Changing a minibinder against a 5'-deoxynucleotidase

The target is a 5'-deoxynucleotidase from archaea of the TACK group. The site lies at the end of its chain, where a helix leads into a short strand.

Target sequence: MVMSLEEIVEVTRIVKNIPRTGWLQKGIPFYEAESIAEHSFEVAVIVLALLKLNNVRMKVDAEKVLAMALIHDLSESVIGDMPKALTEKIGENLKHEIEEEAVEKIFGSGKLKEIFKEYSRGESLEAKIVKLADKLSTFYQAISYKKRGYDVDEIMEGTLEEIKIMLKQFVEKEGLEIMLNIQ

Starting minibinder: MRLLDRILELFPGAEDSVERLLERYSDEIDFEDADPEIHIDLIGDGDRAVLILEFPDGWILAVIIEKN

Every structure and outcome here is a model's prediction, and none has been verified by experiment. Positions up to 68 belong to the binder, and residues numbered 160 or above to the target. Each mutant is made from the best design so far, called the working design, and compared with it.

1. Problem: If I to S at position 29, V to Y at position 50 and E to D at position 54 were the only differences from the starting design, would binding remain the same? Solution: No, it is predicted to decrease. The changes fall in a loop and the second strand. Neither design settles convincingly on the target, so contacts offer no explanation. The start remains the working design.

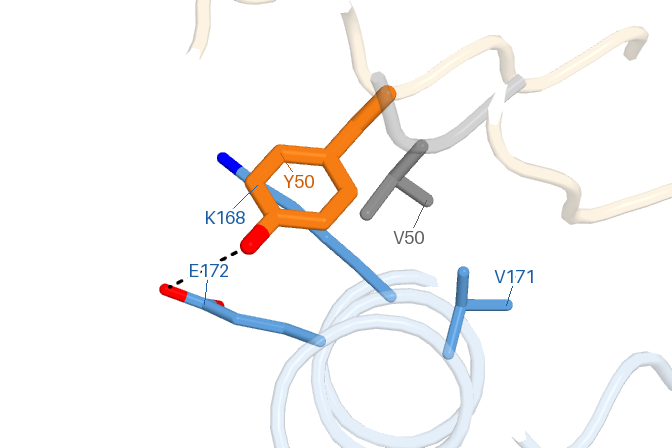
V to Y at position 50 near target K168, V171 and E172, with the old side chain gray, the new one orange and the target blue. The close-ups each come from a single predicted structure, whose polar contacts are dashed; the description keeps to bonds found in a majority of the models.

2. Problem: Where does the mutant with V to A at position 63 land relative to the working design? Solution: Above it in the predictions, so the change is kept. The binder now takes up a defined position, with A63 in its third strand resting against target E177. The smaller side chain may let that strand approach more closely.

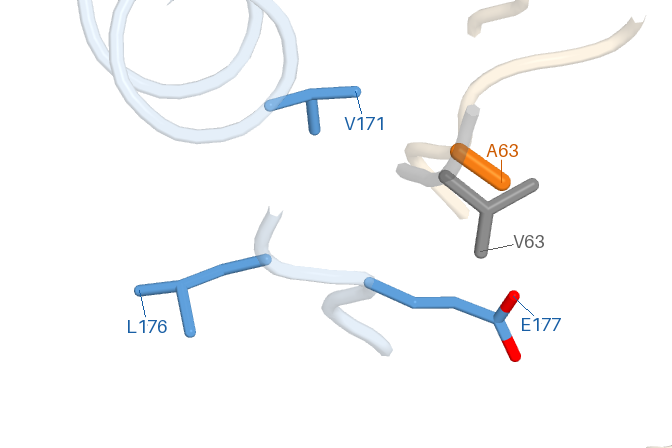
V to A at position 63, with target V171, L176 and E177.

3. Problem: Does E to P at position 54 reduce the binder's affinity? Solution: Yes, predicted affinity decreases, and the change is dropped. E54, in the second strand, lies against target K164 and forms a salt bridge with it. The mutant has no reliable placement. Proline lacks a backbone NH and restricts the chain's geometry, so it probably disturbs the strand.

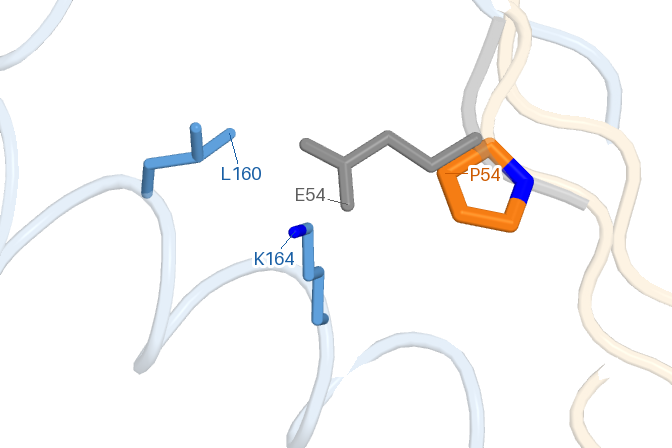
E to P at position 54, with target L160 and K164.

4. Problem: How does L to I at position 61 alter recognition of the target? Solution: Modelled recognition is essentially unchanged, so L61 stays. Either hydrophobic isomer reaches target M179 from the third strand. The backbone of binder P56 gains a hydrogen bond to Q183, while binder I29 loses touch with M179.

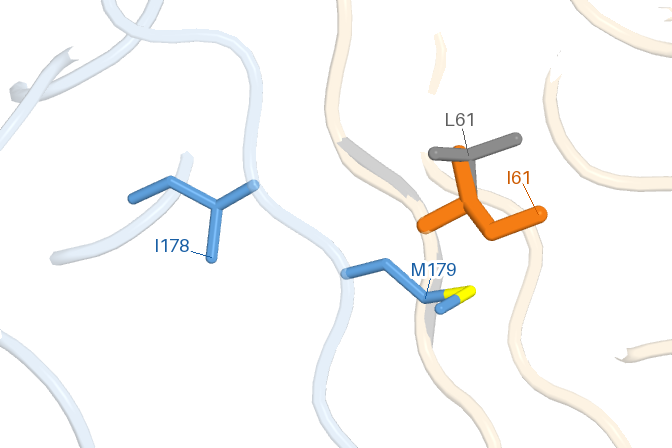
L to I at position 61, with target I178 and M179.

5. Problem: With E to D at position 54, I to T at position 60 and L to I at position 61, does binding remain the same? Solution: No, it is expected to decrease, and none is kept. In the working design, E54 pairs with K164 and L61 touches M179, while I60 contacts I182 and bonds backbone to backbone with L180. The mutant's placement is uncertain. Since I61 is tolerated alone, the shorter acid or the polar threonine is the likelier cause.

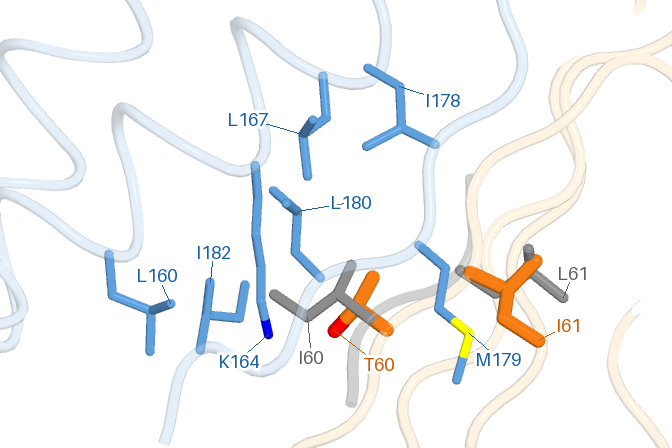
I to T at position 60 and L to I at position 61, with target residues including M179, L180 and I182.

6. Problem: Where does the mutant with D to T at position 41, L to F at position 61 and I to V at position 64 land? Solution: Far below the working design in the predictions, so it is discarded. Beforehand, D41 in the first strand forms a salt bridge with K168, L61 meets M179 and I64 meets V171. Afterwards, the model finds no dependable arrangement. Lost charge or added bulk could be responsible, but neither is isolated.

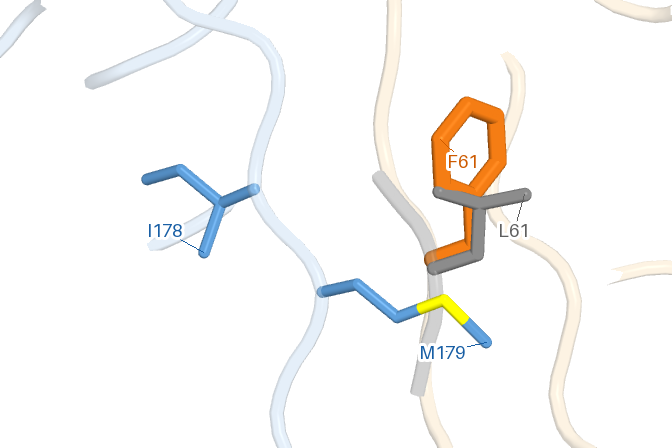
L to F at position 61, with target I178 and M179.

7. Problem: Does H to D at position 39 reduce affinity? Solution: No, predicted affinity increases, and D39 joins the working design. Histidine at this first-strand position makes no lasting contact. Aspartate forms a salt bridge with K168, already the partner of D41, and this charge pairing plausibly explains the gain. E54 loses its packing against K164 but keeps its salt bridge.

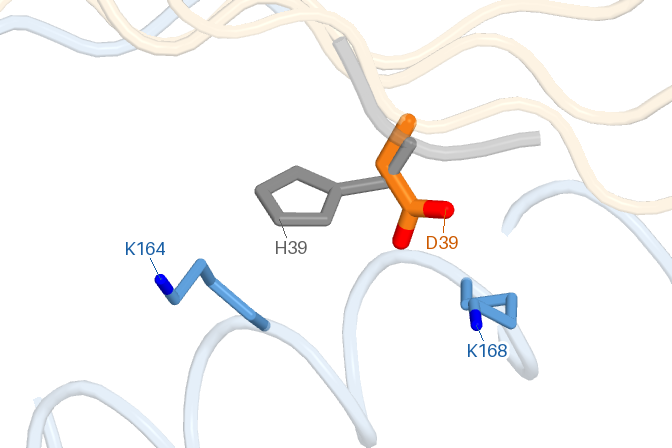
H to D at position 39, with target K164 and K168.

8. Problem: How does I to L at position 60 alter recognition? Solution: Computed recognition holds steady, so I60 stays. Leucine preserves the backbone bond to L180 and the contact with I182, and also reaches K164 and L167 on the target helix. Binder A62 now touches L167 too, yet the extra contacts bring no clear benefit.

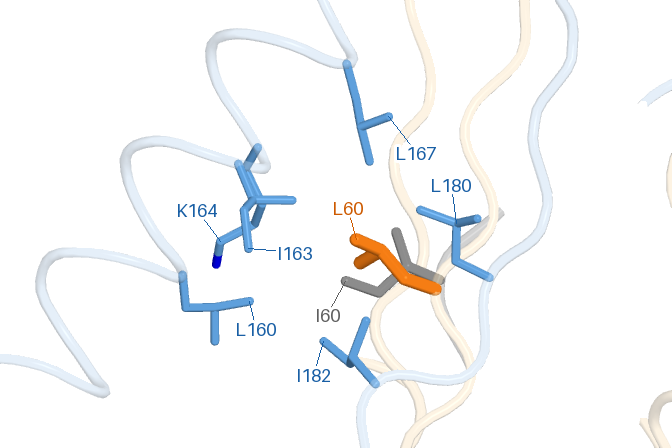
I to L at position 60, with target residues including K164, L167, L180 and I182.

9. Problem: If D to A at position 41, I to M at position 43 and L to E at position 61 were the only differences, would binding remain the same? Solution: No, it is predicted to fall sharply, and all are dropped. The original residues meet K168, E172 and M179 respectively, whereas the mutant cannot be placed reliably. Removing an acid beside lysine and adding one beside methionine both look unfavorable, though their effects cannot be separated.

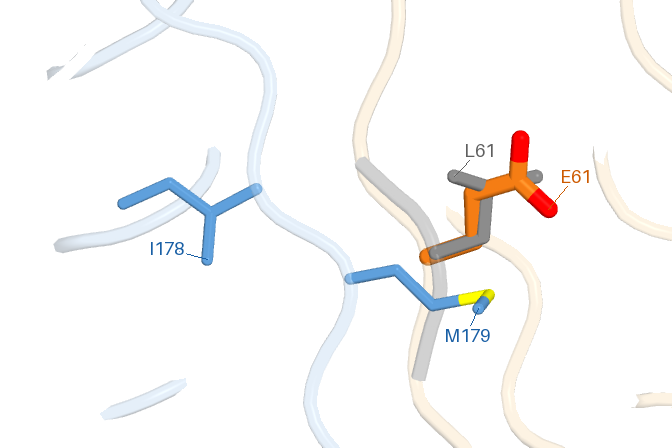
L to E at position 61, with target I178 and M179.

10. Problem: Where does the mutant with L to Y at position 21, I to E at position 29 and L to A at position 61 land? Solution: Far below the working design in the model, so it is set aside. L21, in the second helix, lies against E177, while I29 and L61 both cover M179. No convincing complex survives the changes. Stripping hydrophobic cover from M179 is a plausible cause, though tyrosine may contribute.

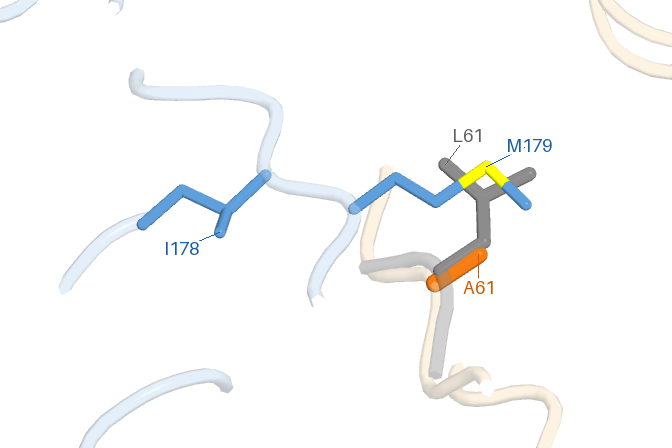
L to A at position 61, with target I178 and M179.

11. Problem: Does E to Q at position 54 reduce affinity? Solution: No, predicted affinity is steady, and E54 stays. A hydrogen bond to K164 replaces the salt bridge, and binder I52 gains contact with that lysine. The charge at position 54 appears dispensable.

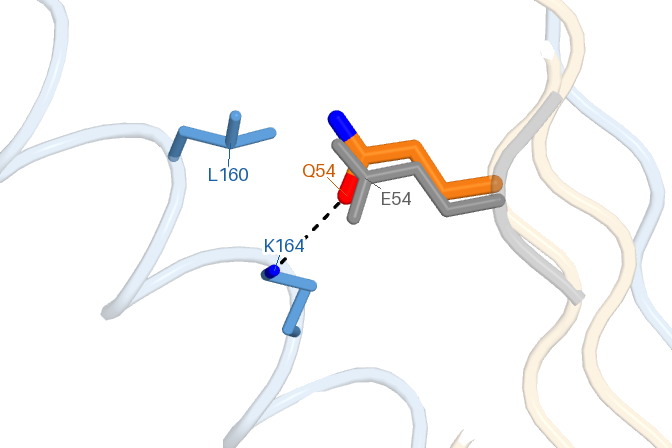
E to Q at position 54, with target L160 and K164.

12. Problem: How does E to S at position 54 alter recognition? Solution: Modelled recognition is about the same, so the working design stands. Serine also hydrogen bonds to K164, and binder E37 picks up a salt bridge with it. This tolerance suggests that proline's cost comes mainly from its backbone.

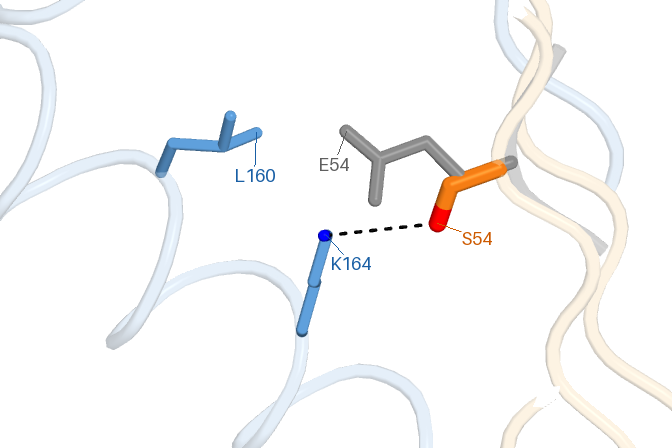
E to S at position 54, with target L160 and K164.

13. Problem: With V to A at position 50, W to T at position 59 and I to L at position 60, does binding remain the same? Solution: No, it is expected to increase, and all three are kept. In the second strand, A50 retains valine's contacts with V171 and E172 but gives up K168. In the third, tryptophan lies across M179, L180 and N181, whereas threonine touches M179 and hydrogen bonds to N181. L60 again reaches K164 and L167, and binder L21 leaves E177. Because L60 alone is neutral, the gain probably involves one or both smaller side chains.

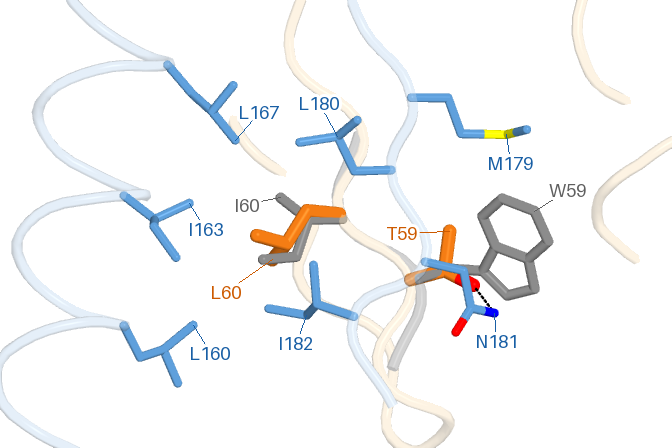
I to L at position 60 and W to T at position 59, with target residues including L167, M179, N181 and I182.

14. Problem: Where does the mutant with Y to W at position 25 land? Solution: On par in the predictions, so Y25 stays. From the second helix, either aromatic residue lies against E177 and M179 and hydrogen bonds to E177, so they seem to do the same job. New contacts of A50 with K168 and I52 with K164 make no evident difference.

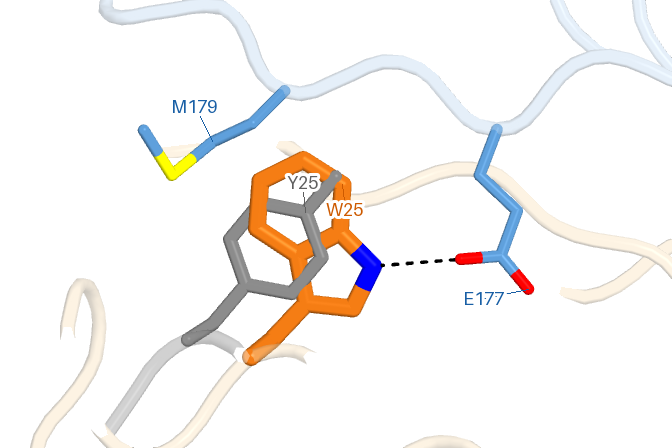
Y to W at position 25, with target E177 and M179.

15. Problem: Does I to E at position 64 reduce affinity? Solution: No, computed affinity increases, and E64 is carried forward. Isoleucine in the third strand sits against V171, which glutamate only grazes. Binder A62 gains contact with L167, hinting at a small shift in seating, but the contacts do not really explain the gain.

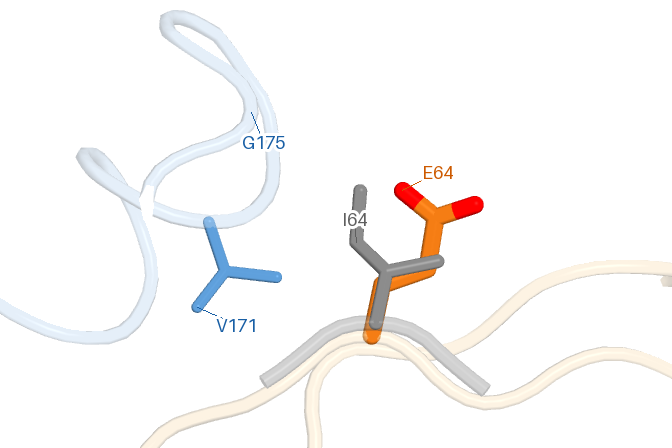
I to E at position 64, with target V171 and G175.

16. Problem: How does I to T at position 52 alter recognition? Solution: Predicted recognition is much the same, so I52 stays. Isoleucine in the second strand contacts L167 and K168, while the smaller, polar threonine merely brushes K168. Isoleucine's packing therefore seems to contribute little.

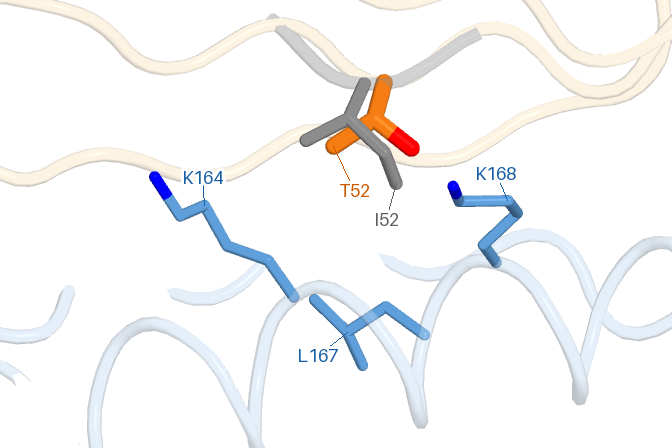
I to T at position 52, with target K164, L167 and K168.

17. Problem: If I to L at position 52 were the only difference, would binding remain the same? Solution: No, it is predicted to increase greatly, and L52 is kept. Leucine retains the contacts with L167 and K168 and adds K164. It branches farther from the backbone than isoleucine or threonine, which may let it fit better between L167 and the hydrocarbon stems of the lysines.

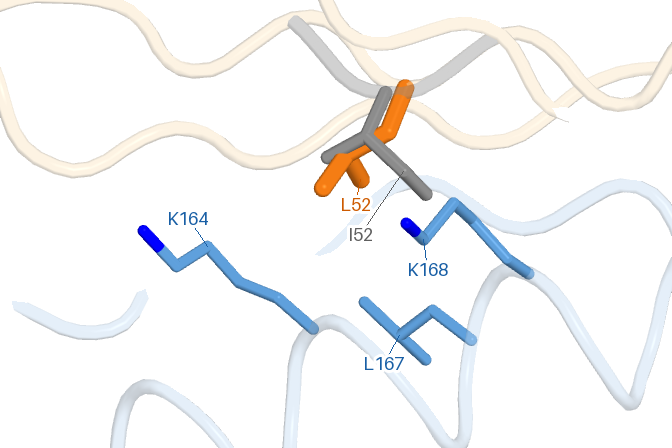
I to L at position 52, with target K164, L167 and K168.

This last mutant is the best overall, predicted to be far better than the start and modelled with a confident interface. It carries D39, A50, L52, T59, L60, A63 and E64.

Final design: MRLLDRILELFPGAEDSVERLLERYSDEIDFEDADPEIDIDLIGDGDRAALLLEFPDGTLLAAEIEKN

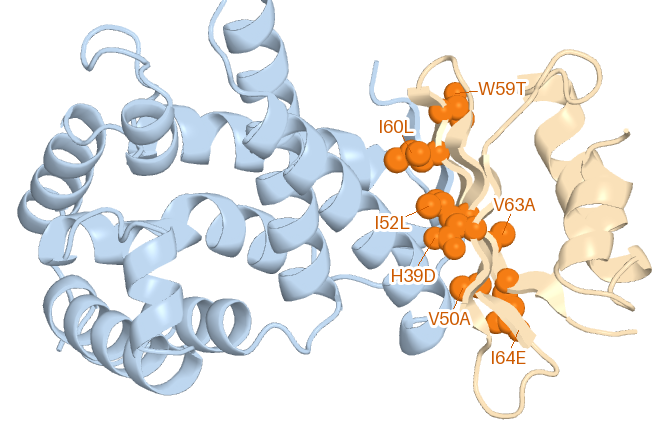
The final complex, with the target pale blue, the binder pale orange and side chains that differ from the start as orange spheres.

The predictions favor a binder that pairs with the target's strand and covers the neighboring helix. Binder G58, L60 and A62 make backbone hydrogen bonds with target I182, L180 and I178 respectively. Along this strand, alanine is preferred to valine at position 63, beside E177, which also receives a salt bridge from R24 and a hydrogen bond from Y25. Target M179 is covered by an aromatic residue at position 25, I29, and leucine or isoleucine at position 61.

On the helix, the predictions favor leucine at position 52 and acids at positions 39 and 41 to pair with K168. Position 60 accepts leucine or isoleucine, and position 54 accepts glutamate, glutamine or serine facing K164. Glutamate at position 64 helps for unclear reasons, and the smaller A50 and T59 have support only as part of a combination.

Proline at position 54 is best avoided. Removing the acid at position 41 or the aliphatic side chains around M179 also looks risky in the model, although that evidence comes only from mutants with several changes.